The target was subunit IIB of a PTS galactitol transporter from Chloroflexota, or possibly one domain of it: MYKVKIIVVCGSGVAMAMHAAFKLREALEKEKLYVHIDGTGNNELASRIGSYDMVVSNAQVTVKTDKPVFSAIPLITGVGEKELLAQIVAKVKEIQEAKNGAK

The starting binder was a nanobody: QVQLQESGGGLVQAGGSLRLSCAASGRGFIPPVMAWFRQTPGKEREFVAAIRMRRGSTLYADSVKGRLTISRGNAKNTVSLQMNVLKPDDTAVYYCAAVARVGGRNHEYWGQGTQVTVSS

Computed backbone of the complex, before any changes:
Amino acid sequence: MYKVKIIVVCGSGVAMAMHAAFKLREALEKEKLYVHIDGTGNNELASRIGSYDMVVSNAQVTVKTDKPVFSAIPLITGVGEKELLAQIVAKVKEIQEAKNGAK
Amino acid sequence: QVQLQESGGGLVQAGGSLRLSCAASGRGFIPPVMAWFRQTPGKEREFVAAIRMRRGSTLYADSVKGRLTISRGNAKNTVSLQMNVLKPDDTAVYYCAAVARVGGRNHEYWGQGTQVTVSS
Repeated sequence: MYKVKIIVVCGSGVAMAMHAAFKLREALEKEKLYVHIDGTGNNELASRIGSYDMVVSNAQVTVKTDKPVFSAIPLITGVGEKELLAQIVAKVKEIQEAKNGAK
Repeated sequence: QVQLQESGGGLVQAGGSLRLSCAASGRGFIPPVMAWFRQTPGKEREFVAAIRMRRGSTLYADSVKGRLTISRGNAKNTVSLQMNVLKPDDTAVYYCAAVARVGGRNHEYWGQGTQVTVSS
């Protein structure tokens, strides 16, 4: 089974971005979705994004990409958190199905 | 009011090891997350590792996986960073950071940094 790879971008508020990353992993595990989550700085994203399926960021992502990009802010503030998590769960399932089905 | 103090930095030969520590202090301070960042001159701070203090779960930058290990320290509200197989590229000022809830809001706190220098 393909493990979806998520990169978390730390802009300003970087410790809060990691707090959001922990909340994200816990929510996905409740849905029995086991993923790879790595952290990166904003300046490293361009060189690393090719190895990942999805971006979650507490900063504006300026890298041009066709990969899904989600804001970490709802995970930090709690406002819109459930909606964001539902969107991310759905996207993880979609990517996983596409990768498994391509075989 | 909340203070973070890093320690354990220094000069080490390539291939060597070093252990950094960070202690968080302050009235009512219980950080849910503590982290290490590093910065070289002319560059932005980059993420190294983070730990959720109550559960102990960790996250690492891809560049340090397998060489650097964040863990909770023996003392309350402390973390350490075990650094093995050090390379000259690991030379940086290492900063400790914490998230703490103050006045009903999450706040981010930073230490002053500790220098790590890896010579060839």

The site combined a helical stretch of the target, including Val14, Ala15, Met18, His19, Phe22, Arg25 and Glu26, with a strand carrying Ile37, Asp38 and Gly39. All three of the binder's CDR loops met it, along with part of the framework. Numbering runs sequentially along each chain.

Every structure and every verdict on binding was computed, not measured. Each step made one or two swaps in the parent, the best binder up to that point.

Swapping leucine 59 to isoleucine, in CDR2, gave a far stronger predicted binder, which became the parent. Leucine had rested against target Phe22, Arg25 and Ile37. Isoleucine gave up Arg25 but added target Met18, Ala21 and Asp38, while binder Tyr60 gained a backbone hydrogen bond to target Gly39 and binder Arg55 a salt bridge to target Glu29. Leucine and isoleucine are isomers, so branching nearer the backbone probably fitted better between helix and strand.

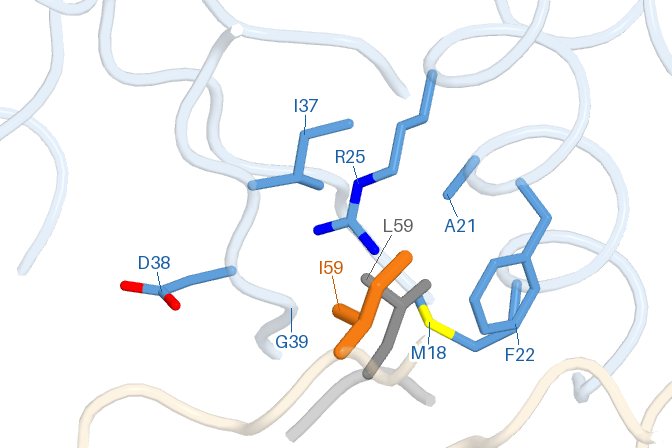
Leucine 59 to isoleucine is shown near target Met18, Phe22 and Ile37, with the old side chain gray, the new one orange and target residues blue. Only one of the repeated predictions is pictured each time, with dashes for its possible hydrogen bonds; the discussion ignores those that don't recur across predictions.

The variant with arginine 55 to tyrosine and serine 57 to leucine, both in CDR2, showed a loss in computed affinity. Arginine had formed salt bridges with target Glu26 and Glu29, whereas tyrosine only grazed Glu26. Leucine, like serine, hardly reached target Phe22 and Arg25, so the lost charge pairing seemed the likelier cause.

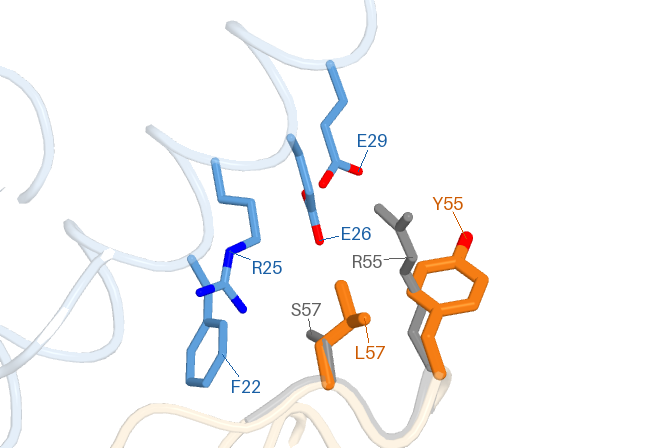
Arginine 55 to tyrosine and serine 57 to leucine are shown with target Phe22, Arg25, Glu26 and Glu29.

Predicted binding by the alanine 97 to tyrosine variant trailed far behind the parent's. This CDR3 alanine had just brushed target Ala15, and with tyrosine the binder could not be placed reliably. The ring may have been too bulky.

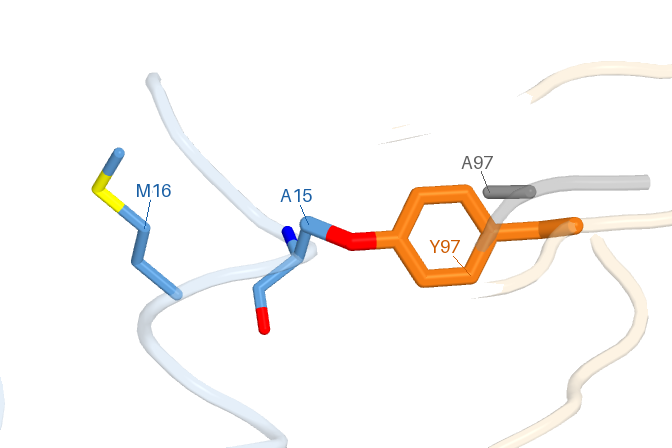
Alanine 97 to tyrosine is shown beside target Ala15 and Met16.

With serine 57 to tyrosine and isoleucine 59 to valine, the binder ended up much weaker in the model. Tyrosine lay against target Phe22 and Arg25 and hydrogen-bonded to Glu29. Valine, one carbon smaller than isoleucine, lost target Ala21, and binder Thr58 lost its backbone hydrogen bond to target Arg25. Either swap could have been responsible.

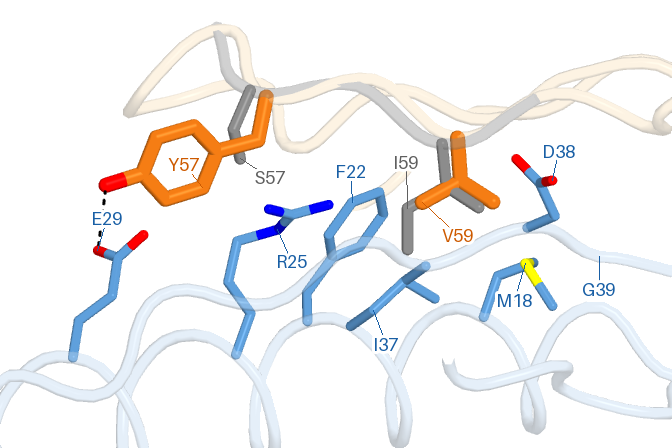
Serine 57 to tyrosine and isoleucine 59 to valine are shown with target Phe22, Arg25, Glu29 and Ile37.

Threonine 58 to isoleucine, in CDR2, brought a large loss in predicted affinity. The backbone hydrogen bond to target Arg25 survived. Elsewhere, binder Arg55 lost its bridge to target Glu29, hinting at a shifted loop without explaining so large a drop.

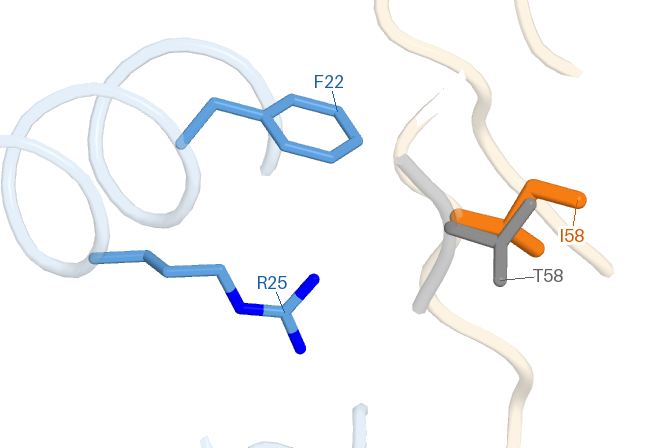
Threonine 58 to isoleucine is shown near target Phe22 and Arg25.

Modeled binding with serine 57 to lysine and isoleucine 59 to valine fell far short of the parent's, and no dependable pose emerged. Lysine would have put a positive charge near target Arg25, while valine trimmed the side chain between helix and strand. Both were plausible costs that this step could not separate.

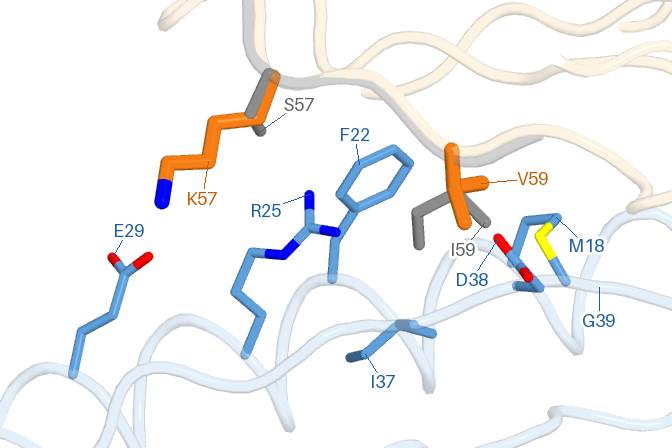
Serine 57 to lysine and isoleucine 59 to valine are laid onto the parent's pose beside target Phe22, Arg25 and Ile37.

Swapping alanine 97 to isoleucine and asparagine 106 to aspartate, both in CDR3, left a far weaker predicted binder. Position 97 still only skimmed target Ala15, and position 106 still touched target Met16. Nearby, binder Val99 lost target Met16 and binder Glu108 lost target Val14, suggesting that one or both swaps had disturbed the loop.

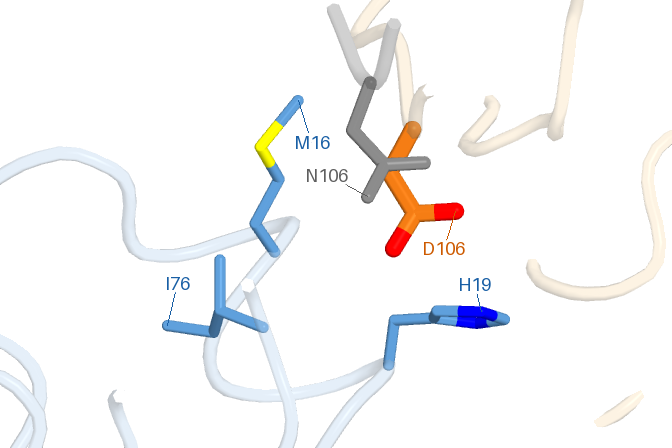
Asparagine 106 to aspartate is shown with target Met16, His19 and Ile76.

Glutamate 108 to arginine produced a steep loss in computed affinity. This CDR3 glutamate had touched target Val14, Ala15 and Met16 and hydrogen-bonded to the backbone of the latter two. Backbone NH groups at the start of a helix welcome a carboxylate, and arginine offers the opposite charge, which may be why the variant found no convincing pose.

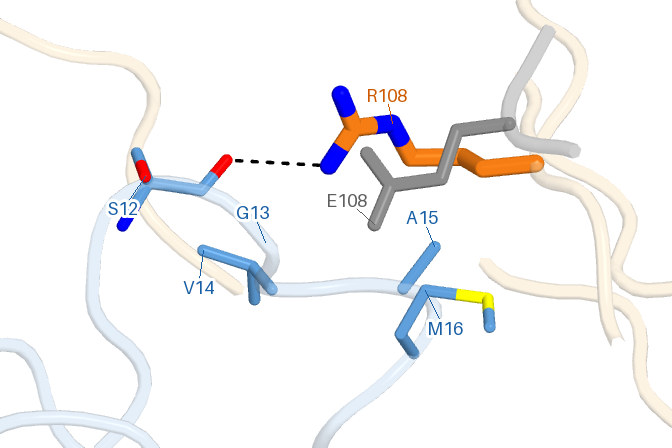
Glutamate 108 to arginine is shown beside target Val14, Ala15 and Met16.

Predicted binding by the isoleucine 59 to tyrosine variant lagged far behind the parent's. Its placement was too uncertain to read contacts from, but a large ring probably could not fit where isoleucine had sat among target Met18, Phe22 and Ile37.

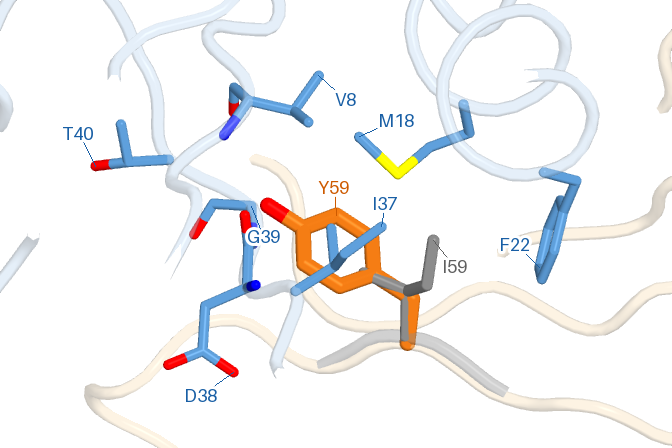
Isoleucine 59 to tyrosine is laid onto the parent's pose near target Met18, Phe22 and Ile37.

Swapping arginine 55 to glutamate made the binder much weaker in the model. The salt bridges to target Glu26 and Glu29 disappeared, and glutamate held no lasting contact with the target. Reversing the charge likely turned attraction to this acidic patch into repulsion.

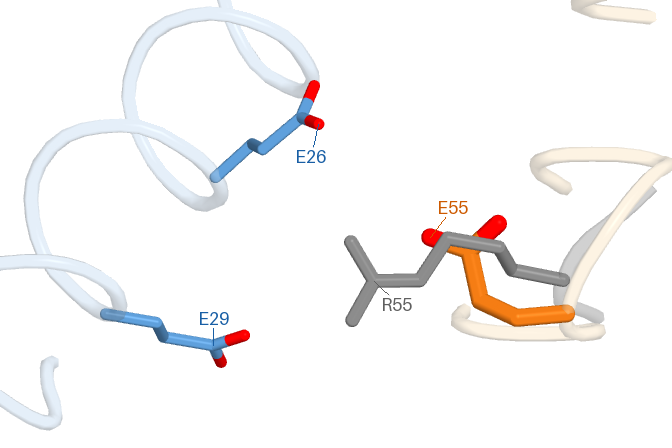
Arginine 55 to glutamate is shown with target Glu26 and Glu29.

The variant with isoleucine 59 to leucine and asparagine 106 to histidine showed a large loss in predicted affinity. Histidine kept the contact with target Met16. Leucine returned to its original contacts, giving up target Met18, Ala21 and Asp38, and binder Tyr60 lost its bond to target Gly39. Undoing the first swap was probably enough to explain the result.

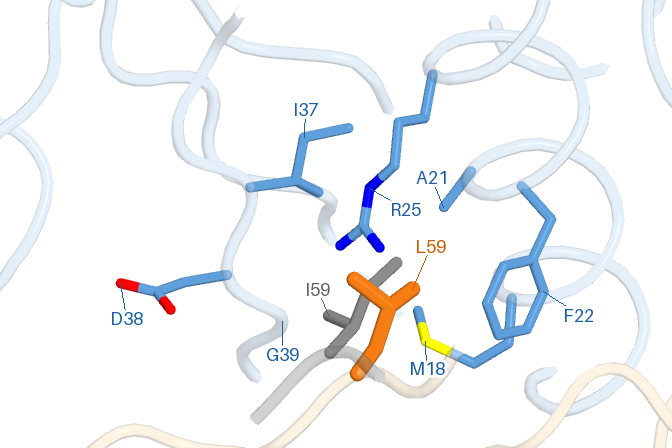
Isoleucine 59 to leucine is shown with target Met18, Ala21, Phe22 and Ile37.

Computed binding with isoleucine 51 to phenylalanine and isoleucine 59 to tryptophan fell far below the parent's. Binder Ile51, in CDR2, had only grazed target Phe22, and the variant had no reliable pose. Tryptophan may have crowded the interface, or phenylalanine may have distorted the loop.

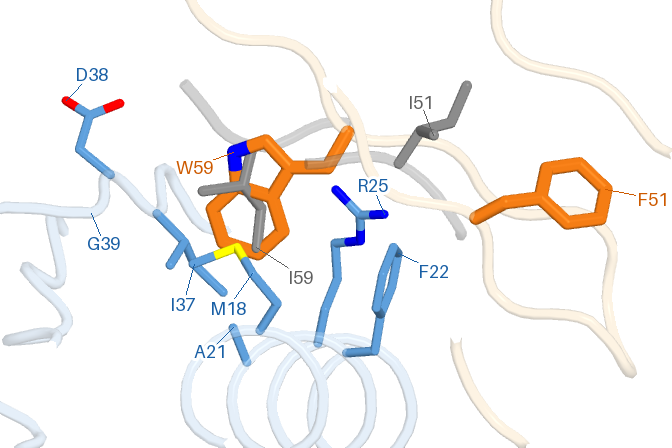
Isoleucine 51 to phenylalanine and isoleucine 59 to tryptophan are shown near target Met18, Phe22 and Ile37.

Swapping valine 33 to threonine and alanine 97 to aspartate gave a stronger predicted binder, and both swaps passed into the new parent. In CDR1, threonine kept valine's contacts with target His19 and Phe22 and added a hydrogen bond to His19. Aspartate hydrogen-bonded to the backbone of target Val14 and Ala15, bringing a second carboxylate to the start of the helix. Either or both could have supplied the gain, which came although binder Arg55 lost its bridge to target Glu29.

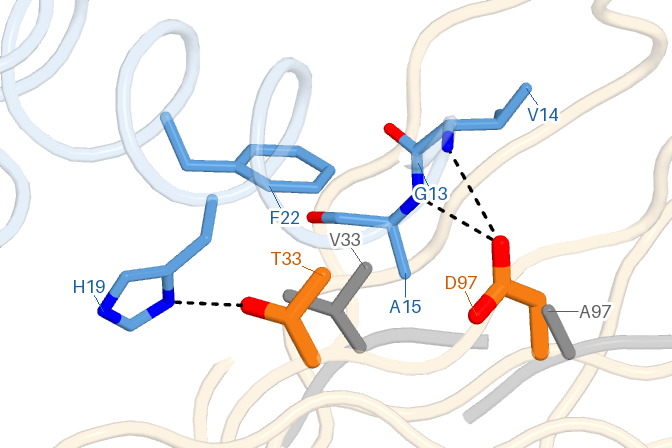
Valine 33 to threonine and alanine 97 to aspartate are shown with target Val14, Ala15, His19 and Phe22.

Isoleucine 59 to tyrosine with aspartate 97 to isoleucine brought a large loss in modeled affinity. No trustworthy pose emerged. Tyrosine had already been costly alone, and an isoleucine side chain at 97 could not make aspartate's hydrogen bonds to the target backbone, so both may have hurt.

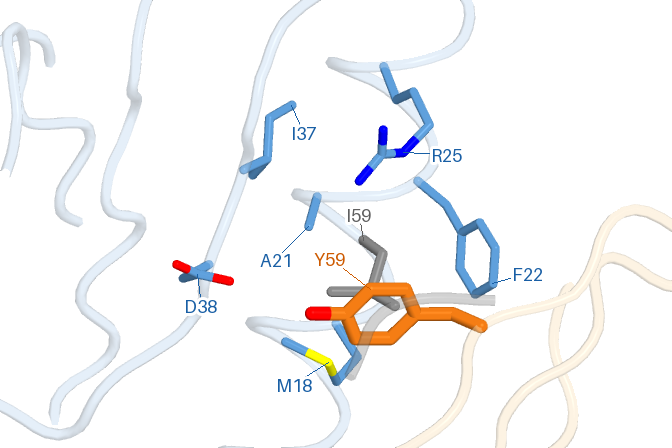
Isoleucine 59 to tyrosine is shown near target Met18, Phe22, Arg25 and Ile37.

Predicted binding with arginine 55 to glycine and isoleucine 59 to asparagine trailed the parent's by a wide margin. Glycine gave up the salt bridge to target Glu26. Asparagine still touched target Met18 and Phe22 and hydrogen-bonded to the backbone of Ile37, but lost Ala21 and Arg25. The new bond apparently could not repay the combined loss of charge and nonpolar contact.

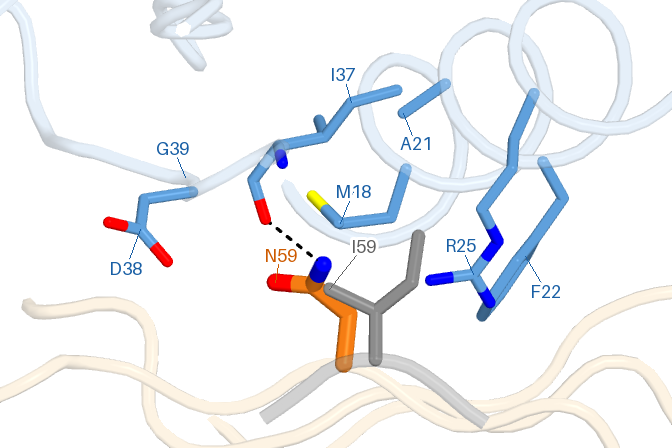
Isoleucine 59 to asparagine is shown with target Met18, Phe22 and Ile37.

With proline 31 to isoleucine and serine 57 to aspartate, the binder ended up stronger in the model and became the parent. Position 31, in CDR1, had no stable target contact before or after. Aspartate settled against target Phe22 and formed a salt bridge with Arg25, both of which serine had scarcely reached. That pairing was the more visible explanation, though removing proline could have helped by reshaping its loop.

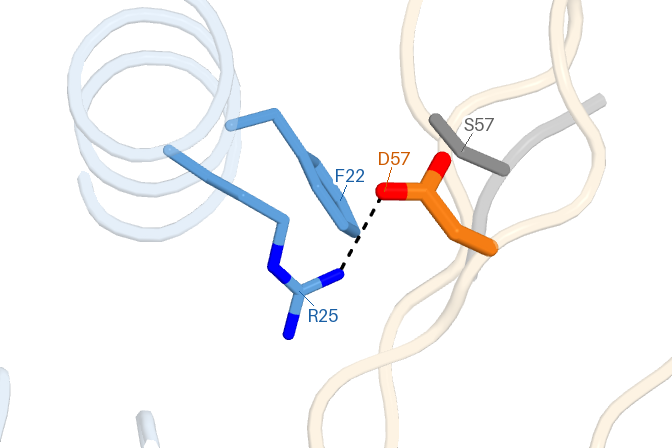
Serine 57 to aspartate is shown beside target Phe22 and Arg25.

The CDR1 variant with proline 32 to threonine and threonine 33 to serine showed a loss in predicted affinity. Proline had rested on target His19, which its replacement only brushed. Serine kept target Phe22 but lost Met18 and His19, including the hydrogen bond. Threonine's methyl group may have helped position its hydroxyl, although the neighboring swap could also have moved the loop.

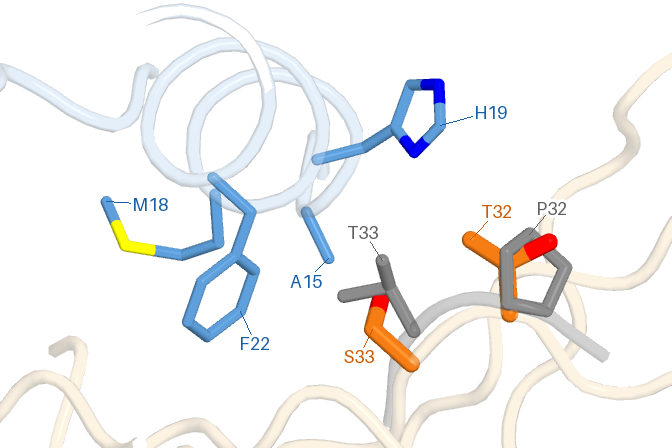
Proline 32 to threonine and threonine 33 to serine are shown with target Met18, His19 and Phe22.

Computed binding with proline 32 to leucine and isoleucine 59 to threonine fell far behind the parent's. Leucine preserved the contact with target His19. Threonine hydrogen-bonded to target Arg25 but lost Ile37 and Asp38, suggesting that a smaller, polar side chain could not span helix and strand, though the swaps were not tested apart.

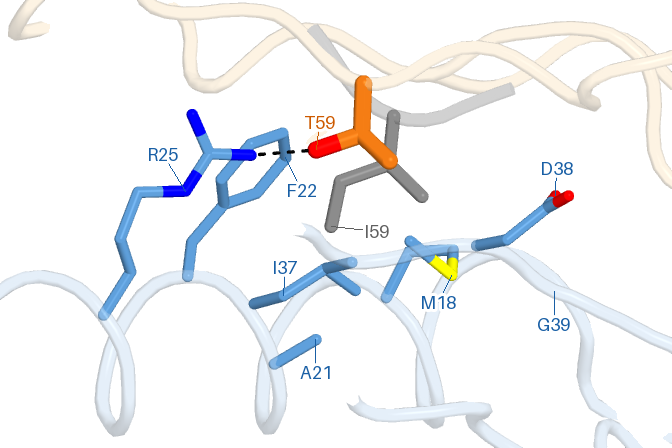
Isoleucine 59 to threonine is shown with target Phe22, Arg25, Ile37 and Asp38.

The best design overall carried proline 31 to isoleucine, valine 33 to threonine, serine 57 to aspartate, leucine 59 to isoleucine and alanine 97 to aspartate. It was predicted to bind far better than the starting nanobody, with a confidently modeled interface.

Its sequence was: QVQLQESGGGLVQAGGSLRLSCAASGRGFIIPTMAWFRQTPGKEREFVAAIRMRRGDTIYADSVKGRLTISRGNAKNTVSLQMNVLKPDDTAVYYCDAVARVGGRNHEYWGQGTQVTVSS

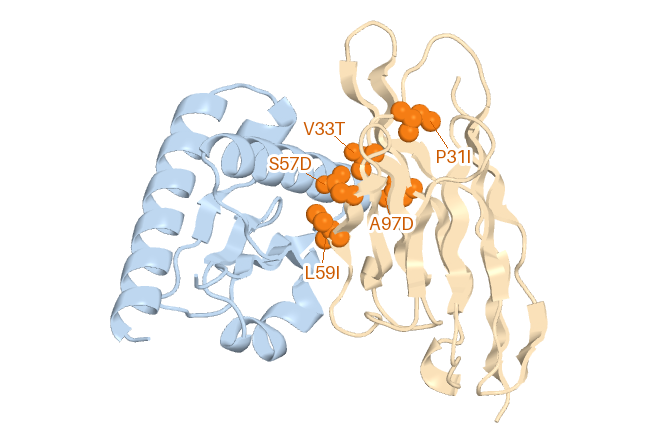
The whole final complex is shown with the target pale blue, the binder pale orange and the side chains that differ from the start as orange spheres.

The predictions favored a nonpolar center flanked by matched charges. At the center they preferred isoleucine at binder position 59, lying across target Met18, Phe22 and Ile37, with binder Phe47 and Ala50 also covering Met18. Facing the start of the target helix, they favored carboxylates at binder positions 108 and 97. Farther along, they favored binder Thr33 by target His19, binder Asp57 opposite target Arg25, and binder Arg55 near target Glu26 and Glu29. The support for binder Thr33, Asp57 and Asp97 came only from paired swaps and was less certain.

The predictions argued against replacing binder Ile59, since every variant with a smaller, larger, more polar or differently branched side chain there fared far worse. They also disfavored bulky uncharged residues at binder position 97, isoleucine in place of Thr58, removing the positive charge at 55 and reversing the negative charge at 108.